Q: What chemical problem does this site pose for a binder?

A: The target, a MarR family transcriptional regulator from Bacteria candidate phyla, presents a mixed surface. Its helices carry small polar groups, an acid and some hydrophobic side chains, while its strands set arginines among alanines, leucine and methionine. A binder has to cover nonpolar patches while accommodating the charges beside them.

Q: The binder is a nanobody, and both chains are numbered sequentially.

Target: MDAPYQLIGQFLREHPDVFCVDCLAKAIEASPSQVSMATQRLLAGEAAFAARLDICSRCARRRMVIRAAA

Starting binder: QVQLQESGGGLVQAGSSLRLACAATGSIRSILAMGWYRQAPGKQRGMVAIILPDGRTYYADSVKGRFTISRDNAKNTVYLQMNSLKPEDTATYYCHALIPPGDTTDNDAHPYWGQGTQVTVSS

Modelled complex:
């Protein structure tokens, strides 16, 4: 049961914006800890995702954000 | 180039404490995340604790309340305070960081790993 990993990957591919951990957690209804673990796994295992320090598209705060890479 | 150096591992008895440290050196503009992962023989490497640039922390459920991650930004160093150690905490502990490339306009971070430090907890 690796639902957060698959849900986050699908969400990011369907929404070509940048999202912080907290906003991803709200979007997929998971805890920030589950999301943080899942996003690190996405970033480590797939070149299709990237992280940087930027303004989150949803909450407008400057945070570490994740996006689907083109 | 960026390097991560872990220290502080060892052999201890159950119930003991250890403090791991990991220093990042090299051409570093910023660090997006630092953390600790661990791998026991025959198992996959798993997240232990992560600290984000704004100071927020996340922990694996198995270590919550026992382990504390912290960072000294002036030294680019992350620490893991491990209390109430159990035999199941026995693993190689790896420092991990997400760091953008130096001297470029590319802000996308790359993963960096330390060499690993052994923690062995005997019953």
């Amino acid at each position: 049961m690796d639902a957060p990993y698959q849900l986050i990957g699908q969400f990011l591919r369907e929404h070509p914006d940048v999202f912080c951990v907290d906003c991803l957690a709200k979007a997929i209804e998971a805890s920030p800890s589950q999301v943080s673990m899942a996003t690190q796994r996405l970033l480590a295992g797939e070149a299709a995702f990237a992280a940087r320090l930027d303004i989150c598209s949803r909450c407008a705060r400057r945070r570490m954000v994740i996006r689907a890479a083109a | 180039q960026v390097q991560l150096q872990e220290s502080g591992g060892g052999l201890v008895q159950a119930g003991s404490s250890l403090r791991l440290a990991c220093a990042a050196t090299g051409s570093i503009r910023s660090i997006l995340a630092m953390g600790w992962y661990r791998q026991a023989p025959g198992k996959q490497r798993g997240m232990v604790a992560i600290i984000l640039p704004d100071g927020r922390t996340y922990y694996a459920d198995s270590v919550k309340g026992r382990f504390t991650i912290s960072r000294d930004n002036a030294k680019n160093t992350v620490y893991l305070q491990m209390n109430s150690l159990k035999p199941e905490d026995t693993a190689t502990y790896y420092c991990h960081a997400l760091i953008p490339p130096g001297d470029t306009t590319d802000n996308d971070a790359h993963p960096y790993w330390g060499q690993g430090t052994q923690v062995t907890v005997s019953s």

What kind of evidence is there?

A: All structures and binding outcomes here are computational estimates, and none has been measured. Each mutant is compared with the parent, meaning the best design up to that point.

Q: Does I50F, in CDR2, raise, lower or preserve binding?

A: It is predicted to preserve it. The binder's Ile50 rests against the target's Gln40, and phenylalanine keeps that contact while reaching Ser36. The binder's Tyr58, however, loses its packing on the target's Pro32. The ring seems to fit with no net benefit, so the parent stays.

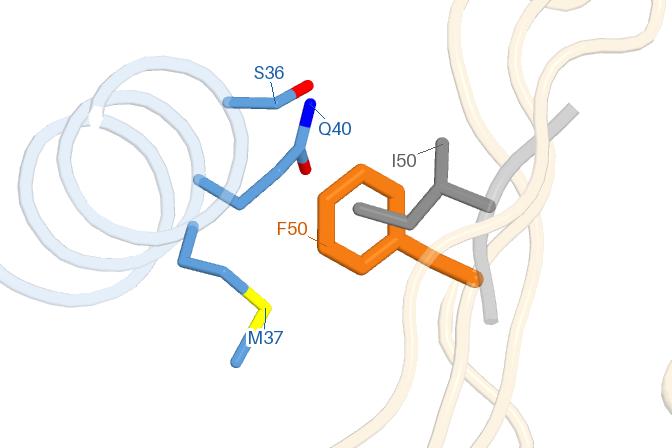
The I50F substitution near Ser36, Met37 and Gln40, with the old side chain gray, the new one orange and target residues blue. Only one of the repeated predictions is pictured each time, with dashes for its possible hydrogen bonds; only those that persist from model to model count as bonds in the text.

Q: What is your best estimate for D108Y, in CDR3?

A: Binding weakens, by this estimate. The binder's Asp108 packs against the target's Ala50 and forms salt bridges with Arg52 and Arg67. Tyrosine is bulky and neutral, so it cannot supply that charge pairing. The mutant has no reliable placement on the target and is set aside.

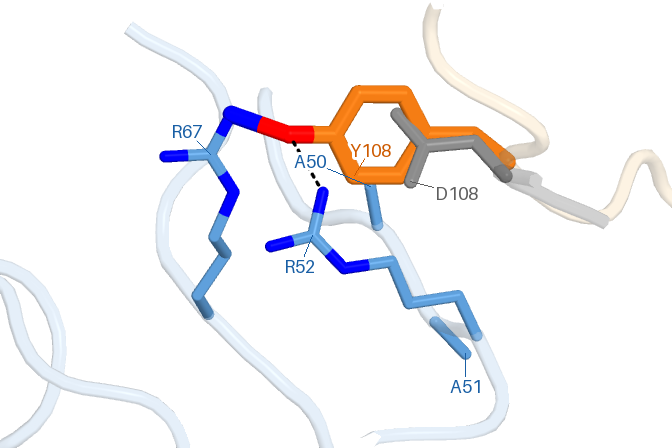
D108Y beside the target's Ala50, Arg52 and Arg67.

Q: Would L32W, in CDR1, leave binding unaffected?

A: No, predicted binding drops. The binder's Leu32 nestles against the target's Ala51, Arg52 and Met64. Tryptophan is also hydrophobic, but its broad, rigid rings may suit that spot poorly. The modelled complex becomes uncertain, and leucine stays.

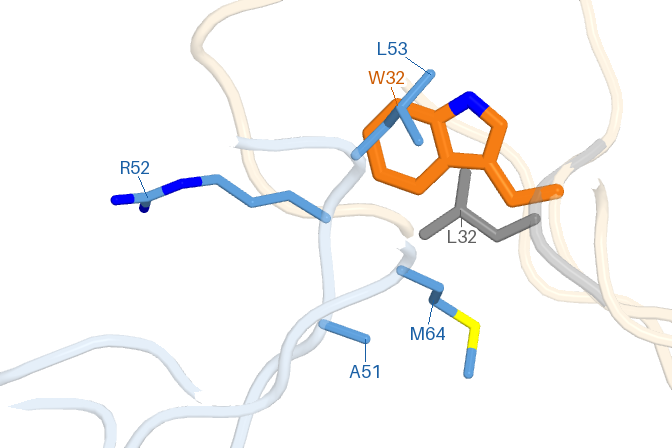
L32W with the target's Ala51, Arg52 and Met64.

Q: Say what L32R does to the interaction.

A: It loosens it greatly in the prediction, leaving no dependable binding geometry. Arginine would bring a positive charge to the nonpolar patch that leucine covers, right beside the target's Arg52. Both repulsion and the cost of burying a charge could contribute.

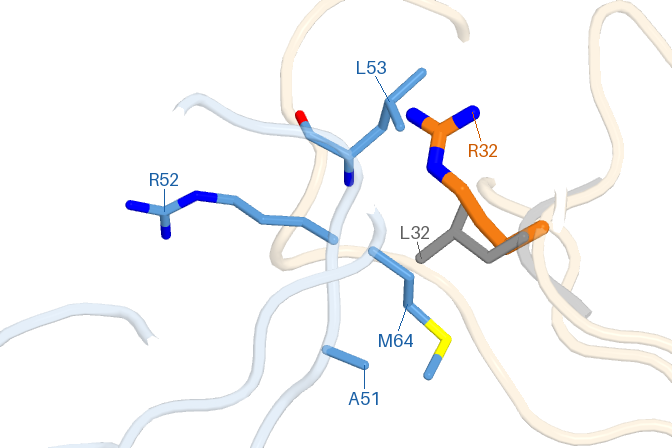
L32R laid onto the parent's pose, near the target's Ala51, Arg52 and Met64.

Q: Could L32E boost affinity?

A: No, predicted affinity falls sharply, and again the placement is unclear. Glutamate might in principle pair with the target's Arg52, but it gives up leucine's hydrophobic cover of Ala51 and Met64. Since both charges fare badly, nonpolar packing probably matters more here than charge pairing.

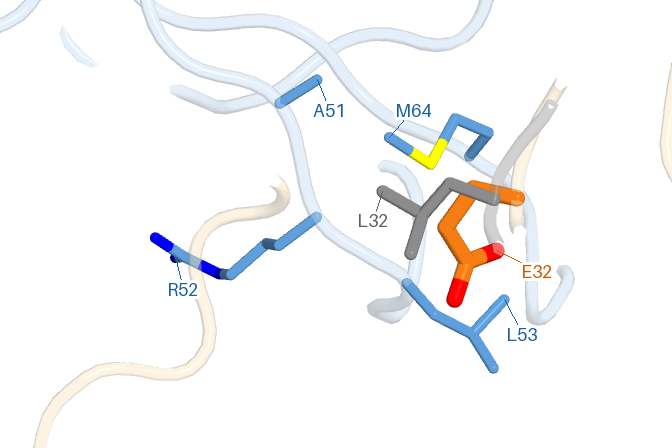
L32E among the target's Ala51, Arg52 and Met64.

Q: Indicate whether D108Q raises, lowers or preserves binding.

A: It lowers predicted binding by a wide margin, with no trustworthy arrangement of the chains. Glutamine is polar and can form hydrogen bonds, but it cannot replace aspartate's salt bridges to the target's Arg52 and Arg67. Polarity alone appears insufficient.

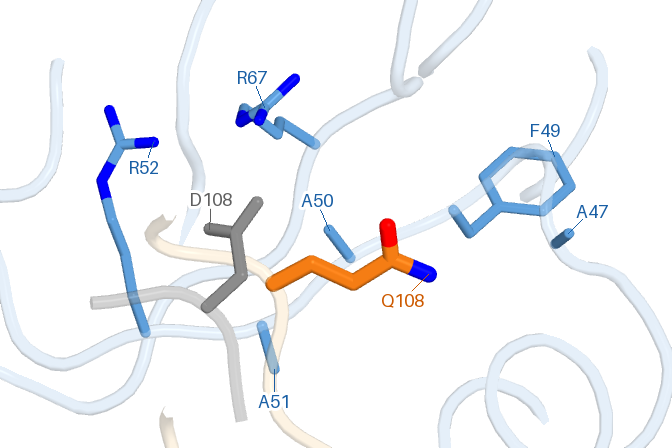
D108Q overlaid on the parent's pose, with the target's Ala50, Arg52 and Arg67.

Q: How do you estimate R56F, in CDR2, affects binding?

A: It weakens it, by this estimate. The binder's Arg56 forms a salt bridge with the target's Asp22, though it also sits near the like charge of Arg63. Phenylalanine removes both attraction and repulsion and puts an oily ring in charged surroundings. With the resulting complex poorly defined, the cause is hard to separate.

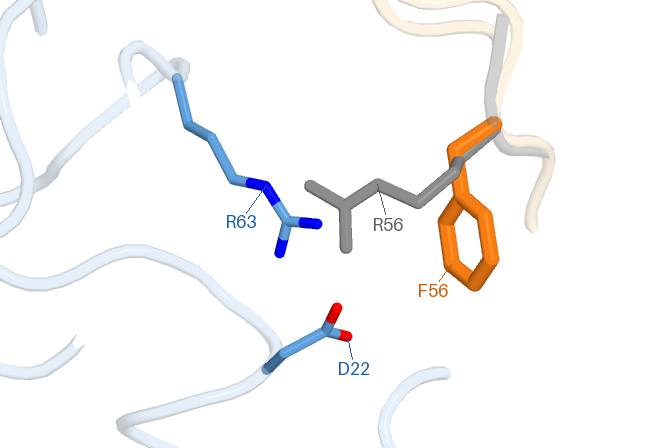
R56F placed on the parent's pose, by the target's Asp22 and Arg63.

Q: Is it true that D108I would leave binding unchanged?

A: No, computed binding drops steeply, and no convincing complex emerges. Isoleucine might pack on the target's Ala50 as aspartate does, but it offers nothing to the charges of Arg52 and Arg67. Aromatic, amide and aliphatic replacements all lose, which points to the missing negative charge.

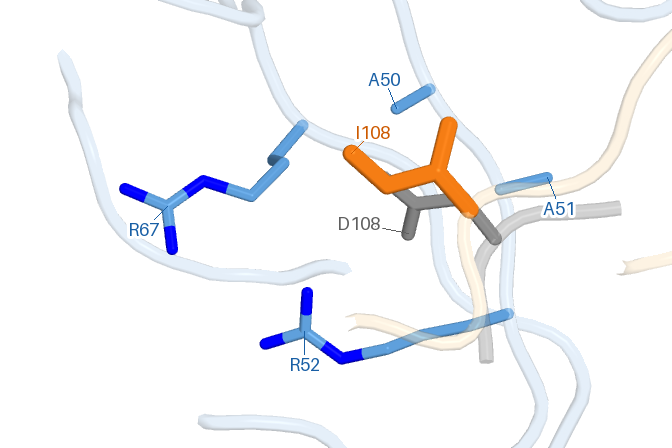
D108I next to the target's Ala50, Arg52 and Arg67.

Q: What does L98I, in CDR3, do to the interaction?

A: It is predicted to loosen it, and the binder's position becomes doubtful. The binder's Leu98 only grazes the target's Gln40, Leu43 and Met64, so those contacts hardly explain the loss. Isoleucine branches closer to the backbone and might disturb the base of the loop.

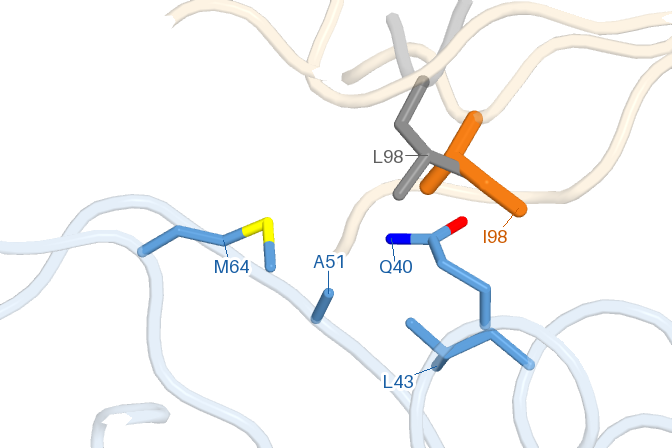
L98I near the target's Gln40, Leu43 and Met64.

Q: Could Y59A, in CDR2, boost binding?

A: No, predicted binding stays level. The binder's Tyr59 merely brushes the target's Ser33, as does alanine, so the ring seems to contribute little to the interface. The binder's Leu98 gains packing on the target's Leu43, but the mutant does not displace the parent.

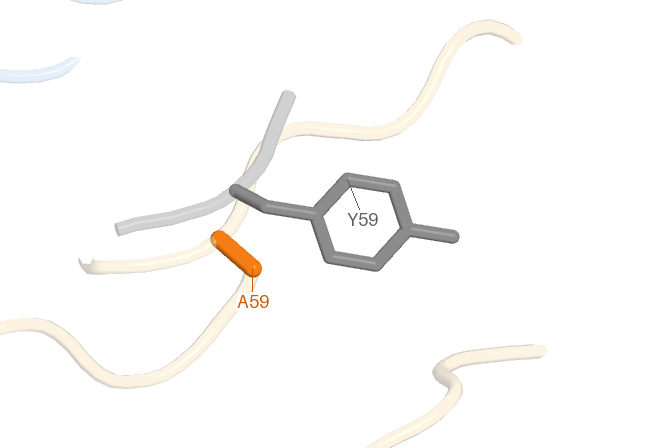
Y59A, with no target residue close enough to be drawn.

Q: Does R56Q raise, lower or preserve binding?

A: It preserves it, as modelled, and the parent stays. Glutamine has only a glancing contact with the target's Asp22 and Arg63, so the salt bridge and the repulsion disappear together and may roughly cancel. This suggests that phenylalanine's trouble lies in its bulk or hydrophobicity more than in the lost bridge.

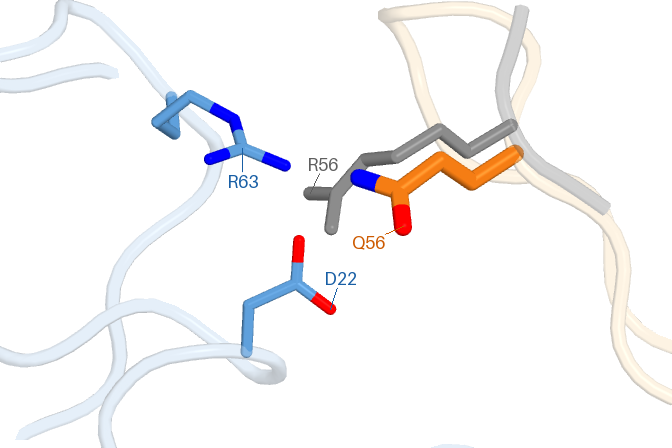
R56Q with the target's Asp22 and Arg63.

Q: Could you give your best estimate for P53I, in CDR2?

A: Binding strengthens, by this estimate. The binder's Pro53 scarcely reaches the target's Met64, whereas isoleucine packs against the target's Leu53. The added hydrophobic contact on the strand is a plausible reason, though removing proline also frees the backbone. This mutant becomes the parent.

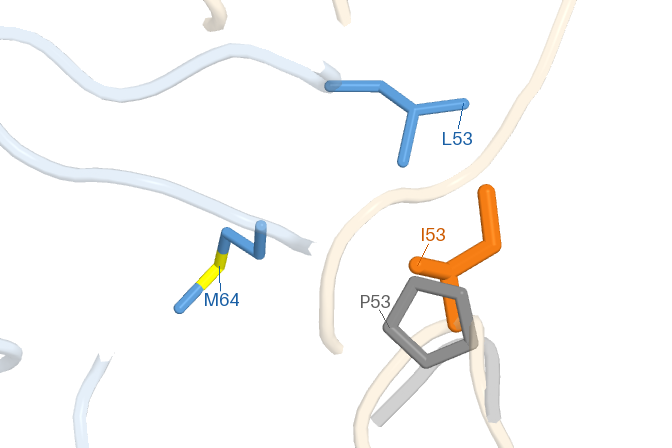
P53I facing the target's Leu53 and Met64.

Q: Would L32F leave binding to the target unaffected?

A: No, predicted binding falls a long way, and the docking is uncertain. Phenylalanine keeps the hydrophobic character but apparently cannot reproduce leucine's fit against the target's Ala51, Arg52 and Met64. Together with tryptophan, it suggests that shape matters as well as hydrophobicity.

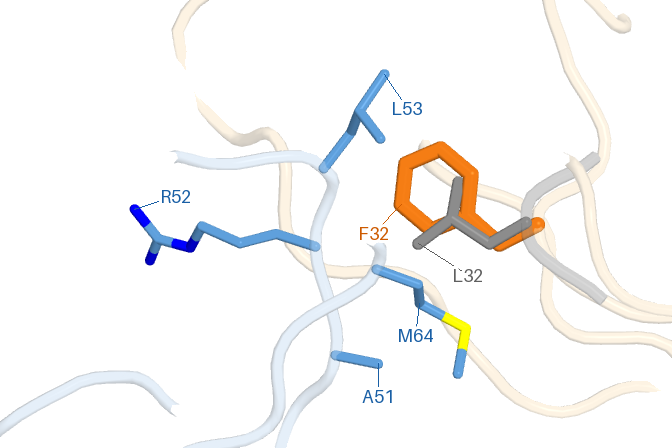
L32F against the target's Ala51, Arg52 and Met64.

Q: Say what D108E does to the interaction.

A: Nothing notable; the predicted interaction holds. Glutamate keeps the packing on the target's Ala50 and the salt bridge to Arg67, while losing the one to Arg52. A longer acid is thus tolerated, and Arg67 looks like the more important partner. With no gain, aspartate stays.

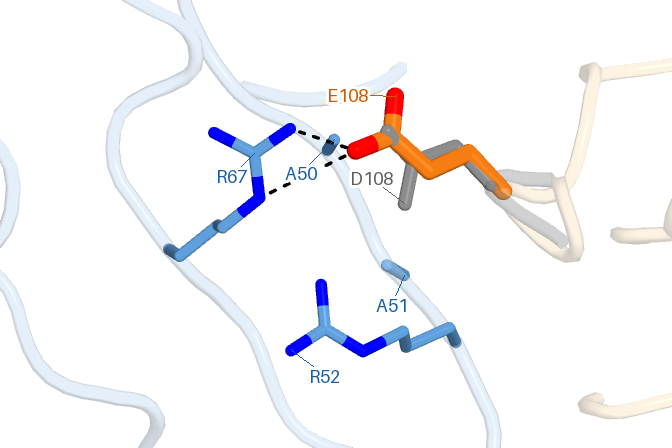
D108E alongside the target's Ala50, Arg52 and Arg67.

Q: Could R56D and Y58H in CDR2, together with H110R in CDR3, boost affinity?

A: Yes, the combination is predicted to boost it, and it becomes the parent. The binder's Tyr58 lies against the target's Val21, Pro32 and Ser36; histidine instead packs on Ser33, Ser36 and Met37 and hydrogen-bonds to Ser36. Asp56 gives up arginine's bridge to the target's Asp22 and its like-charge contact with Arg63, and finds no steady partner. Position 110 has none before or after.

Elsewhere, the binder's Tyr37 gains the target's Ala44, and its Leu52 shifts from Met64 to Gln40. The new hydrogen bond and the relieved repulsion may help, but no single substitution can take the credit.

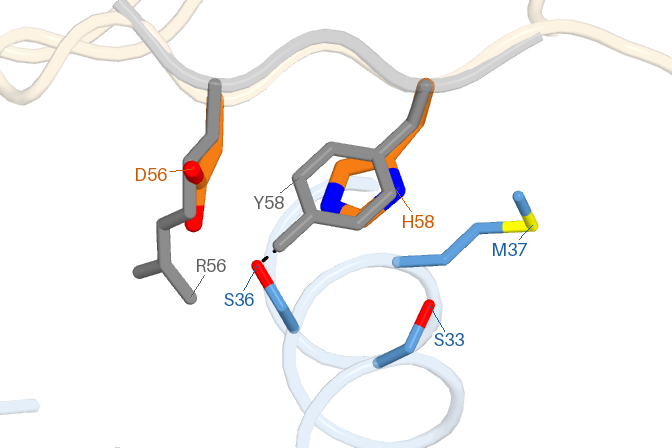
Y58H and R56D, with the old binder laid onto the new pose near the target's Ser33, Ser36 and Met37.

Q: Indicate whether I50Q raises, lowers or preserves binding.

A: It raises predicted binding and is carried forward. Isoleucine only packs on the target's Gln40; glutamine keeps that packing and hydrogen-bonds to both Gln40 and Ser36. An amide can satisfy these polar groups as neither isoleucine nor phenylalanine can, which probably explains the gain.

The surroundings also adjust. The binder's Leu52 returns from Gln40 to Met64, Asp54 regains a salt bridge with the target's Arg63, and Asp56 nears the like charge of Asp22. Packing of the binder's Leu32 on Ala51 and Tyr37 on Ala44 is lost.

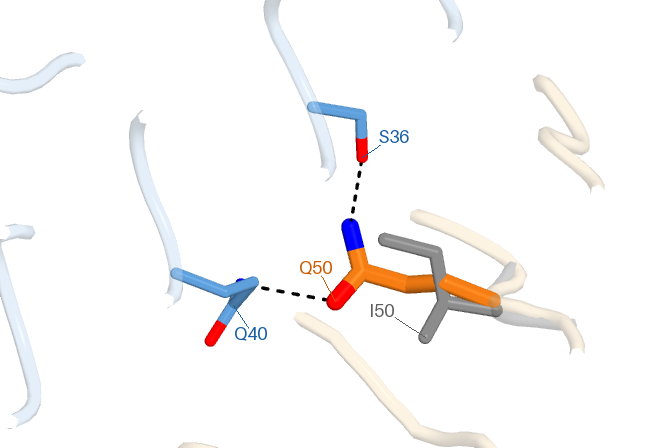
I50Q by the target's Ser36 and Gln40, with the old binder laid onto the new pose.

Q: What is your estimate for D54Q, in CDR2?

A: Binding strengthens, by this estimate, making this mutant the parent. The binder's Asp54 forms a salt bridge with the target's Arg63; glutamine instead packs along that arginine and hydrogen-bonds to the backbone of Met64. The binder's Leu32 recovers Ala51 and its Ile53 gains Met64, while a bridge from Asp56 to Arg63 is lost. A backbone hydrogen bond and closer packing seem to outweigh the charge pairing here.

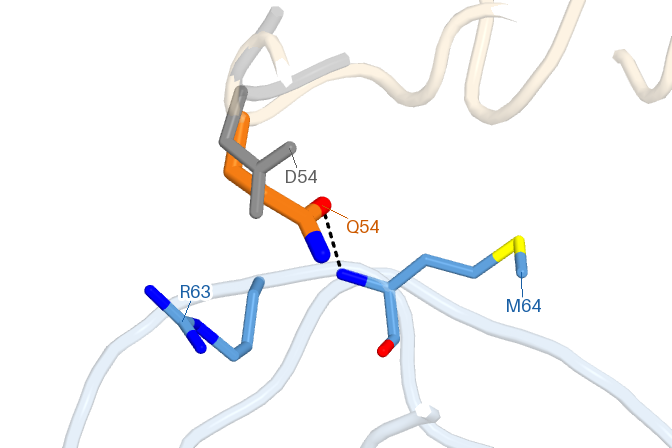
D54Q with the target's Arg63 and Met64.

Q: Is it true that D108G would leave binding unaffected?

A: No, predicted binding drops heavily, with no credible placement of the binder. Glycine removes the side chain that packs on the target's Ala50 and pairs with Arg67, and it may also make the loop more flexible. Like the other neutral replacements, it is not kept.

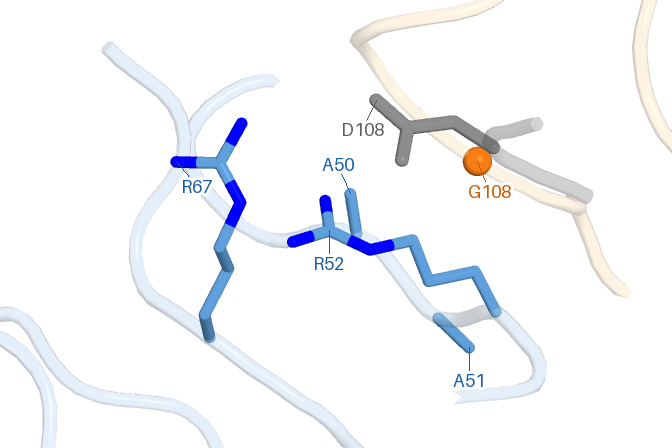
D108G near the target's Ala50, Arg52 and Arg67.

Q: Which design comes out best overall?

A: The one carrying I50Q, P53I, D54Q, R56D, Y58H and H110R. Its predicted binding is far better than the starting binder's, and its interface is modelled with confidence.

Final binder: QVQLQESGGGLVQAGSSLRLACAATGSIRSILAMGWYRQAPGKQRGMVAQILIQGDTHYADSVKGRFTISRDNAKNTVYLQMNSLKPEDTATYYCHALIPPGDTTDNDARPYWGQGTQVTVSS

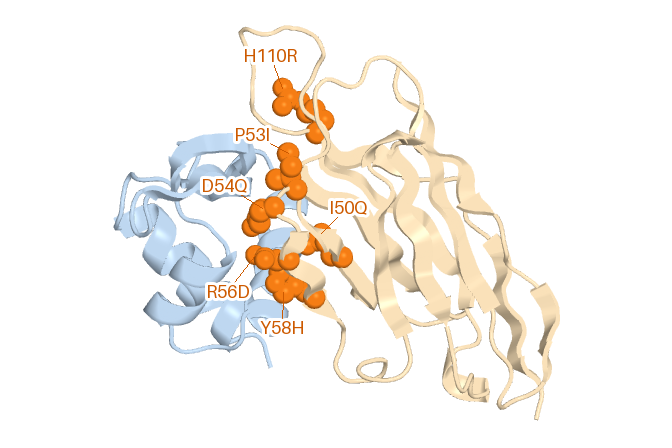
The whole final complex, with the target pale blue, the binder pale orange and the side chains that differ from the start as orange spheres.

Q: What does this target want from a binder?

A: On the strands, the predictions favor leucine at binder position 32, against the target's Ala51, Arg52 and Met64, and an acid at 108, paired with Arg67. They also favor isoleucine at 53, over the target's Leu53 and Met64, and glutamine at 54, reaching the Met64 backbone. The binder's Leu52 and Asn107 add packing, and Ala109 makes a backbone hydrogen bond with the target's Ala51, though none of these is varied.

On the helical side, where the binder's Met47 rests on the target's Met37, they favor hydrogen bonding: glutamine at 50 for Ser36 and Gln40, and possibly histidine at 58, which appears only as part of a combination. Position 56 accepts several polar side chains, and 59 can lose its ring.

The predictions argue against charged or aromatic residues at 32, neutral residues at 108, phenylalanine at 56 and isoleucine at 98.